The target is a bacterial four helix bundle protein.

Target sequence: MNNKEFAKQLEVRTRLFGISVIKLSATLPNTIEGKVIRNQITKSGTSIGANYREANRSRSKKDFKNKIKISESEASETEYWLEIINDLNWVESKQLNTIIKEAKELLALFTSIANKL

Starting binder: NDDDGDGDDWLELFKELIRGALDKLRKNAKTREEFDMIPQLEKILKKLEKGEATSEDYYIGRQLIIKTALRFQ

Predicted structure:
Amino acid sequence: MNNKEFAKQLEVRTRLFGISVIKLSATLPNTIEGKVIRNQITKSGTSIGANYREANRSRSKKDFKNKIKISESEASETEYWLEIINDLNWVESKQLNTIIKEAKELLALFTSIANKL
Amino acid sequence: NDDDGDGDDWLELFKELIRGALDKLRKNAKTREEFDMIPQLEKILKKLEKGEATSEDYYIGRQLIIKTALRFQ
């Protein structure tokens, strides 16, 4: 049995989310404001998984907790950018709602993890 | 030890997440769906304690933890 199965599954999920954010960002308007948001959301959306992967390789409980809180913060920031994109009507609602739902679920999960640390 | 580097003990953390979800459900469940989540989490927790959990059990457990968190924020 692999005692790290939950962690491995979450590493995959957060990586796939980062990819979905990259794909979404490519559909944003090719304007100055669109490029700014593209840059911001790509950084925050991919950082969720990057920091979570680092948390799983931490050397202390303190470092682990700090990395989890960063992933939580990046999930929260990503949700914020998605709400901005939604309010500007830049992307079809069906596509956007799927990504927003995933961001909210990741945020809820990282918050739950952080609260147990 | 404050510097315990055992960040790899995800099994114990996952069990604690399940126990937390169970506590919230037992205190707050109102709907059939919410009540039905309790035996599902209890079954998964027992399998984890026996070392018998499968990849599907980890997936289902995670989804139930998320659903509980979103329902009772």

Every structure and every shift in binding described here comes from prediction, not from measurement.

## Step 1: Scattered substitutions

What does D3N/L11F/A53L/L70A do to the starting design? Predicted affinity decreases sharply. Originally, binder Leu11 in helix 1 rests against target Asn3, and Leu70 in helix 3 against target Ala108, while the two loop positions contribute little contact. The variant cannot be placed reliably on the target, and no single substitution can be blamed. The starting design remains the running best.

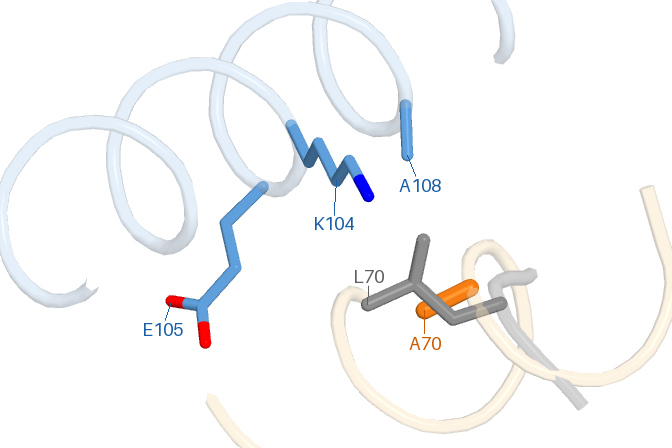
L70A is shown with the old side chain in gray, the new one in orange, and target Lys104, Glu105 and Ala108 in blue. Each close-up shows one of several predicted models, with close polar atoms joined by dashes; the discussion ignores those that don't recur across predictions.

## Step 2: A smaller ring at position 10

How does W10F, in helix 1, fare? Predicted binding is weaker, so Trp10 stays. The tryptophan touches target Phe6, Ala7, Tyr52, Asn56, Phe64 and Ile113, and hydrogen-bonds to Asn56. Phenylalanine picks up target Lys4 but loses Phe6, Tyr52 and Ile113, and its ring has no hydrogen-bond donor. It may keep the burden of fitting a bulky group here with fewer compensating interactions.

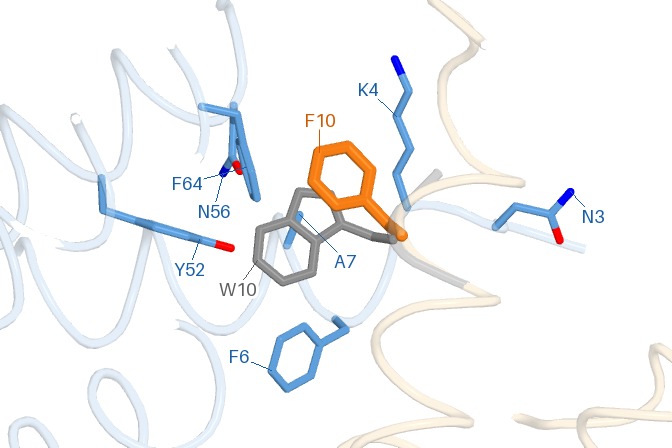
W10F appears among target residues including Phe6, Tyr52, Asn56 and Phe64.

## Step 3: Serine at position 17

What follows from L17S, further along helix 1? By the model, the design is far less likely to bind, and it is set aside. Binder Leu17 lies against target Phe6, Ser112 and Ile113, a largely nonpolar patch. Serine is probably too short and polar to cover it, although the variant gives no dependable structure to confirm this.

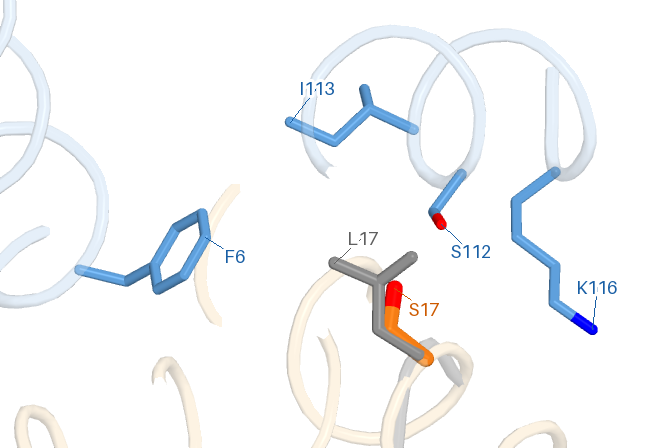
L17S is laid onto the earlier design's pose beside target Phe6, Ser112, Ile113 and Lys116.

## Step 4: Along helix 1

How does the binder respond to G7E/D8E/L11Q/E16Y? It is expected to be a much weaker binder, and the running best stands. Of these binder positions, only Leu11 has a firm contact, with target Asn3, while Glu16 just grazes target Lys116. The new complex is too uncertain to show whether replacing the leucine or another change is responsible.

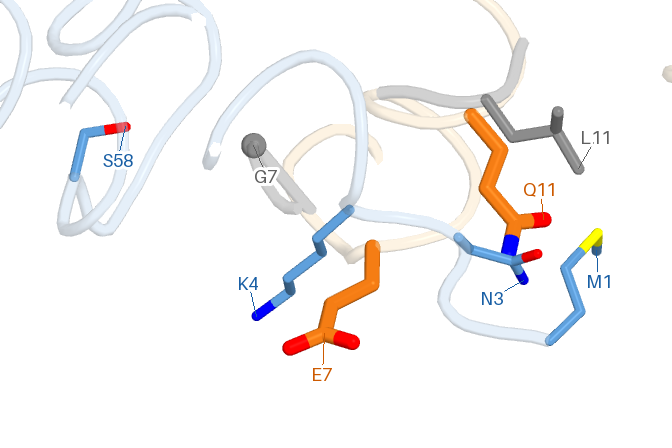
G7E and L11Q are overlaid on the earlier pose near target Met1, Asn3, Lys4 and Ser58.

## Step 5: Phenylalanine at position 62

What is the effect of R62F in helix 3? Predicted affinity decreases, and Arg62 is retained. The arginine leans on target Phe6 and Leu109 and hydrogen-bonds to Gln9, though it sits near the like charge of target Arg13. Phenylalanine removes that charge and adds contact with target Leu10, but the Gln9 bond disappears, as does the one from binder Trp10 to target Asn56. These losses appear to outweigh the gains.

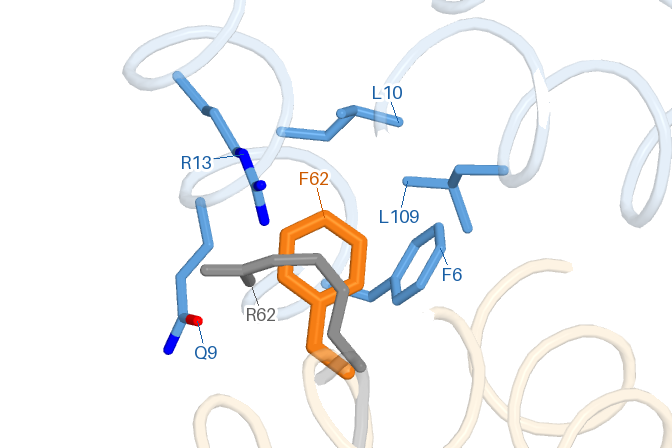
R62F is drawn with target Phe6, Gln9, Leu10, Arg13 and Leu109.

## Step 6: Serine at position 10

Where does W10S take the design? Predicted binding is much stronger, making this the new running best. The broad contacts of tryptophan give way to a hydrogen bond from binder Ser10 to the backbone of target Ala7, and binder Leu13 now reaches target Ile113. Shedding the ring may let helix 1 settle more comfortably, a relief that phenylalanine would not have offered.

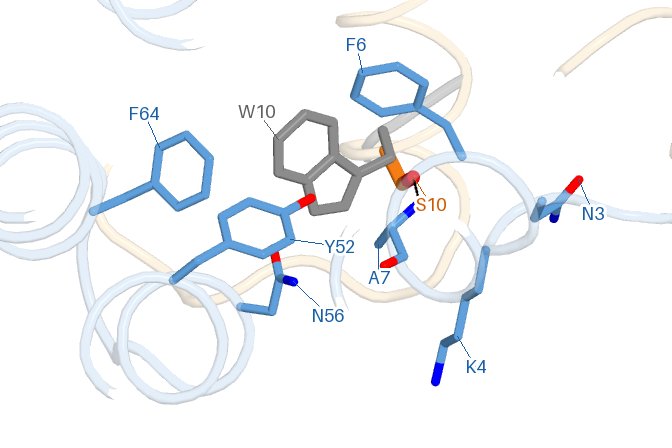
W10S is shown with nearby target residues including Phe6, Ala7, Asn56 and Phe64.

## Step 7: Threonine at position 62

With Ser10 in place, what does R62T do? The model makes binding far less likely, so the substitution is dropped. Threonine only skims target Phe6, Arg13 and Leu109 and makes no bond to Gln9. The binder shifts, losing hydrogen bonds from its Asp8 to target Asn3 and from its Ser10 to target Ala7. Arginine's reach seems to help hold this particular arrangement.

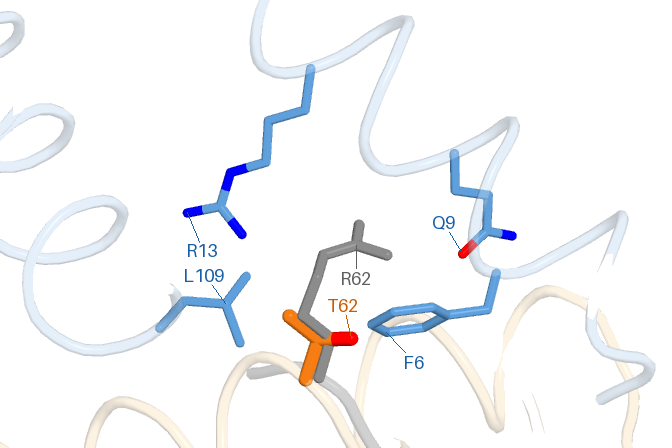
R62T appears beside target Phe6, Gln9, Arg13 and Leu109.

## Step 8: Proline in helix 1

What comes of L11P? Predicted affinity falls steeply, and Leu11 stays. In the running best, this leucine both touches target Asn3 and shares a backbone hydrogen bond with it. Proline lacks a backbone NH and tends to distort helices, either of which could explain why no reliable complex emerges.

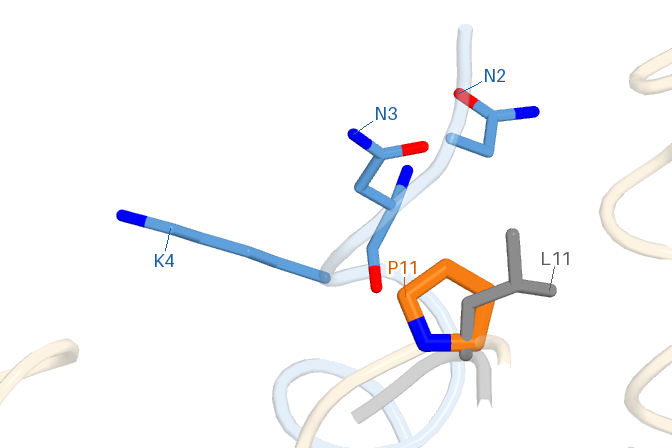
L11P is superimposed on the earlier pose next to target Asn2, Asn3 and Lys4.

## Step 9: Alanine at position 66

How does I66A, in helix 3, compare with the running best? It is expected to bind far more weakly and is not kept. Binder Ile66 sits against target Glu105 and Leu109. Alanine's methyl group would presumably leave a gap there, though the variant's position on the target is uncertain.

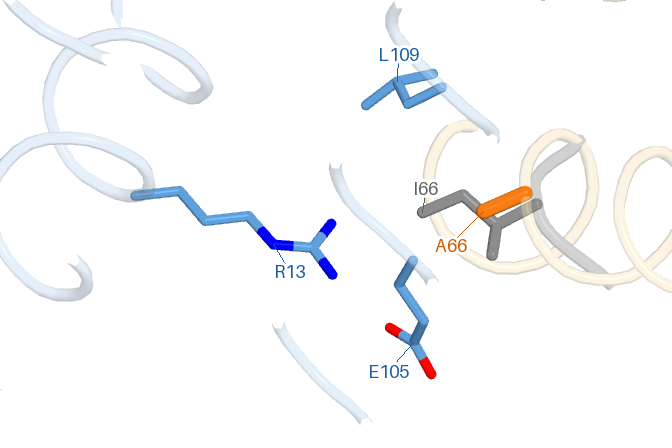
I66A is drawn with target Arg13, Glu105 and Leu109.

## Step 10: Changes in helices 1 and 3

What happens with L17V/Q63D/I65L/A69M? Predicted binding is much weaker, leaving the running best unchanged. Valine shortens the binder side chain facing target Phe6, Ser112 and Ile113, and aspartate replaces the glutamine that hydrogen-bonds to target Arg13. Binder Ile65 and Ala69 make only glancing contact near target Ser112. Aspartate could in principle pair with the arginine, but there is no trustworthy structure, and the effects cannot be separated.

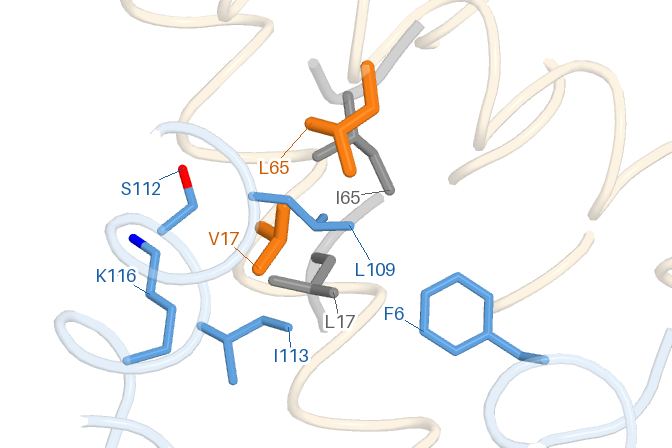
L17V and I65L are shown with target Phe6, Leu109, Ser112, Ile113 and Lys116.

## Step 11: A charge at position 14

What does F14D, in helix 1, bring? Predicted affinity decreases greatly, so Phe14 is kept. Its ring meets that of target Phe6, which binder Leu17 and Tyr58 also touch. Aspartate would remove this aromatic contact and put a charge in nonpolar surroundings, a likely reason the model finds no convincing fit.

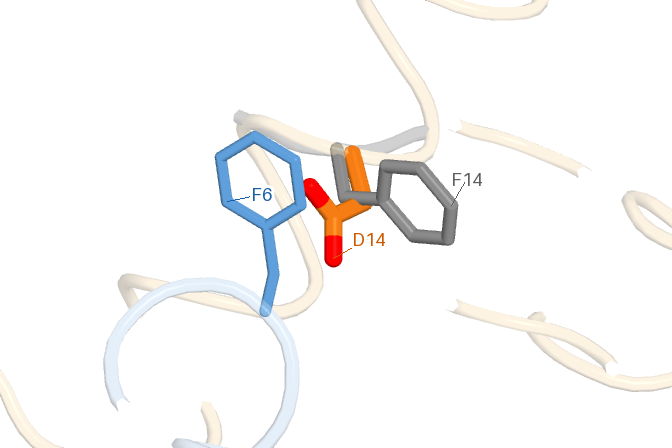
F14D is laid onto the earlier pose opposite target Phe6.

## Step 12: A ring at position 9

How does D9F, early in helix 1, turn out? The design is more likely to bind, by the model, and becomes the running best. Binder Asp9 has no consistent partner, whereas Phe9 lies against target Phe64. The ring appears to extend the nonpolar interface without sacrificing an existing contact.

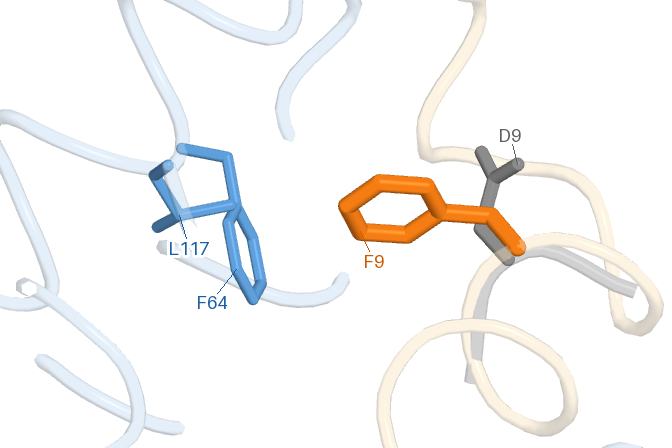
D9F appears with target Phe64 and Leu117.

## Step 13: Size and charge together

What is the result of D8S/L17F/G20E/A69F? A much weaker binder is expected, and none of these substitutions is carried forward. Beforehand, binder Asp8 hydrogen-bonds to target Asn3, and Leu17 fits against target Phe6, Ser112 and Ile113. Binder Gly20 brushes target Lys116, and Ala69 brushes target Ala108 and Ser112. The larger side chains might crowd this surface, but the predicted complex is too doubtful to tell.

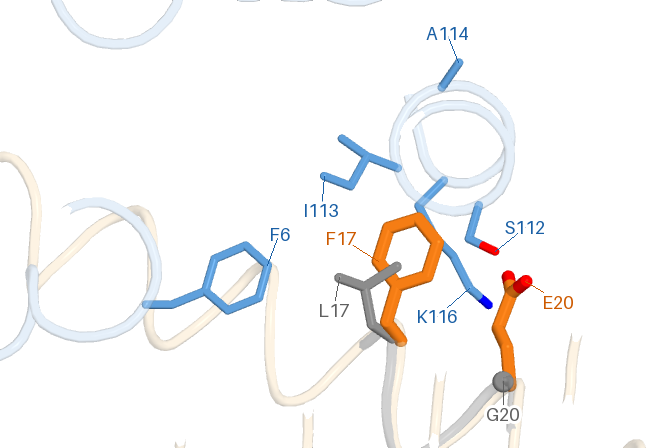
L17F and G20E are overlaid on the earlier pose with target Phe6, Ser112, Ile113, Ala114 and Lys116.

## Step 14: Leucine at position 8

What does D8L do on its own? Predicted affinity is essentially unchanged, and the running best keeps Asp8. This helix 1 residue trades its hydrogen bond to target Asn3 for a faint touch, suggesting that the bond contributes little.

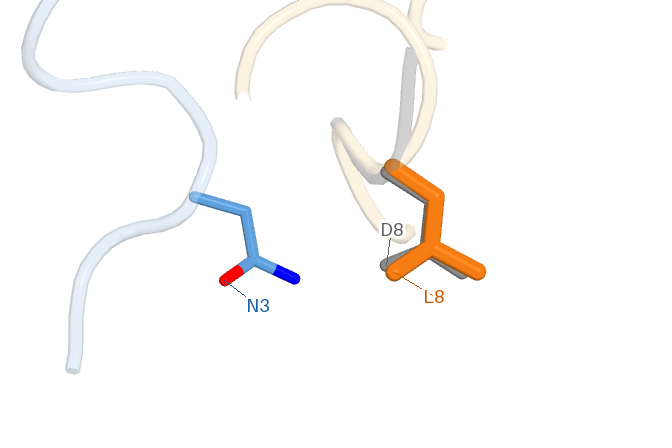
D8L is shown next to target Asn3.

## Step 15: Tyrosine at position 62

How does R62Y perform? Predicted binding is weaker, so Arg62 stays. Tyrosine lies against target Phe6, Gln9 and Arg13 but loses the contact with Leu109 and, despite its hydroxyl, the hydrogen bond to Gln9. As with phenylalanine, a rigid ring seems a poor replacement for arginine's flexible chain and polar tip.

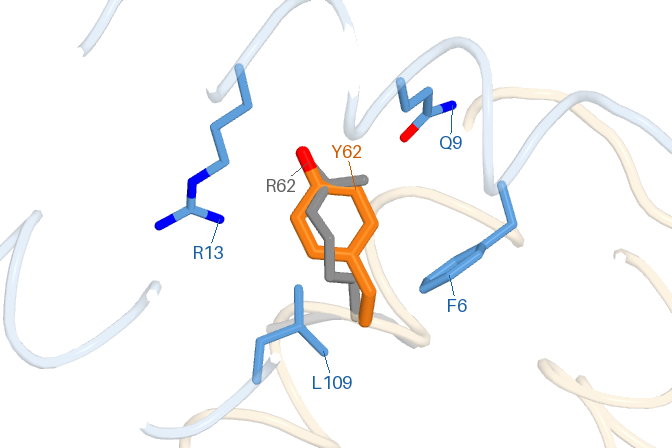
R62Y is drawn among target Phe6, Gln9, Arg13 and Leu109.

## Step 16: The leading loop and two helices

What does G5V/D8A/S10F/R62T produce? Predicted affinity increases, and this becomes the running best. In the binder's loop, Gly5 has no lasting contact, but Val5 nestles against target Ser58, Ser60, Lys61 and Phe64. Binder Ser10, by now only lightly engaged, gives way to a ring touching target Lys4, Ala7, Asn56 and Phe64. Binder Asp3 also gains a backbone hydrogen bond with target Lys61, and Phe9 reaches target Leu117.

Meanwhile, binder Ala8 loses the bond to target Asn3, and Thr62 keeps only the contact with target Phe6. Since R62T alone sharply weakens predicted binding in step 7, the wider grip around target Phe64 may compensate, but no individual substitution can be credited.

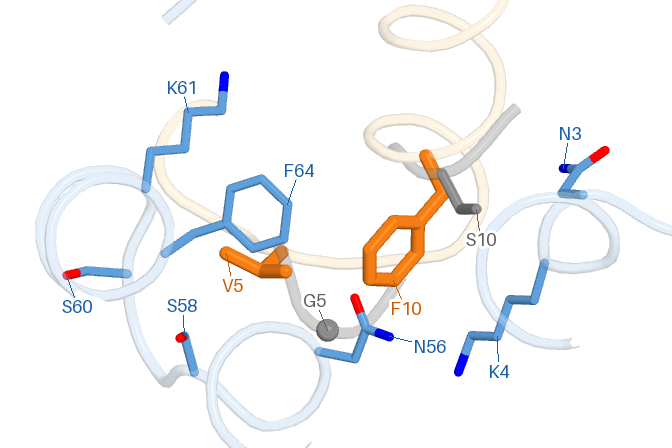
S10F and G5V appear with target residues including Lys4, Asn56, Ser58, Ser60, Lys61 and Phe64.

## Step 17: An isomer at position 13

What difference does L13I make in helix 1? By the model, binding becomes far less likely, and Leu13 is retained. Leucine touches target Phe64 and Ile113, whereas isoleucine leaves Phe64 and meets Ile113, Lys116 and Leu117. The binder moves, forming backbone hydrogen bonds from its Asp6 to target Lys4 and its Gly7 to target Asn56. However, its Asp3 loses the bond with target Lys61, and its Val5 leaves target Ser60 and Lys61. Branching closer to the backbone may reposition the helix enough to unseat the loop.

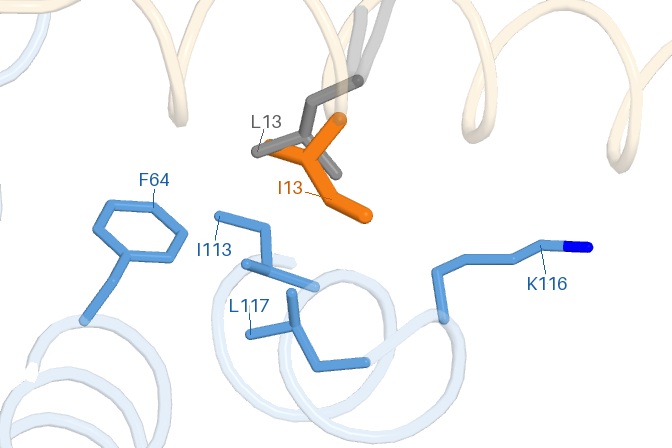
L13I is shown with target Phe64, Ile113, Lys116 and Leu117.

## What the predictions favor

The best design overall comes from step 16. It differs from the start by G5V/D8A/D9F/W10F/R62T, has a confidently modelled interface, and is expected to be a much stronger binder.

Final binder: NDDDVDGAFFLELFKELIRGALDKLRKNAKTREEFDMIPQLEKILKKLEKGEATSEDYYIGTQLIIKTALRFQ

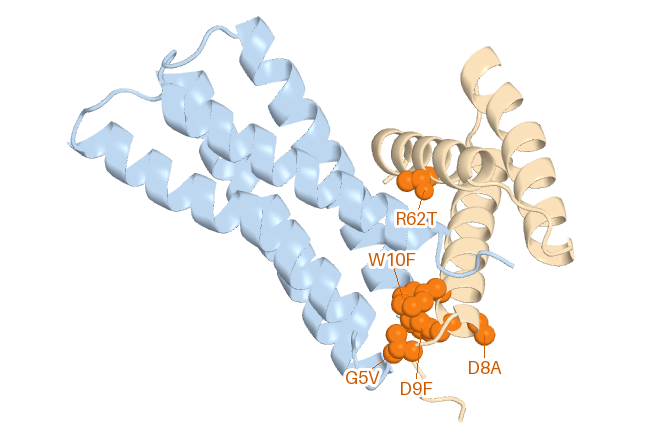
The whole final complex shows the target in pale blue, the binder in pale orange, and side chains that differ from the start as orange spheres.

The predictions favor nonpolar cover for target Phe6, Leu109 and Ile113, supplied by an aromatic ring at binder position 14, leucine at 17 and isoleucine at 66. Around this core, binder Ser55, Tyr59 and Gln63 hydrogen-bond to target Glu5, Gln9 and Arg13, respectively, though none is tested alone.

They also favor surrounding target Phe64, as binder Val5, Phe9, Phe10 and Leu13 do, with single substitutions supporting phenylalanine at 9 and leucine at 13. Binder positions 10 and 62 appear to depend on context: single changes favor serine and arginine, yet the best combination carries phenylalanine and threonine. Position 8 seems tolerant.

For predicted affinity, the changes to avoid in the binder are a negative charge at 14, small side chains at 17 or 66, proline at 11, isoleucine at 13, and phenylalanine or tyrosine in place of arginine at 62.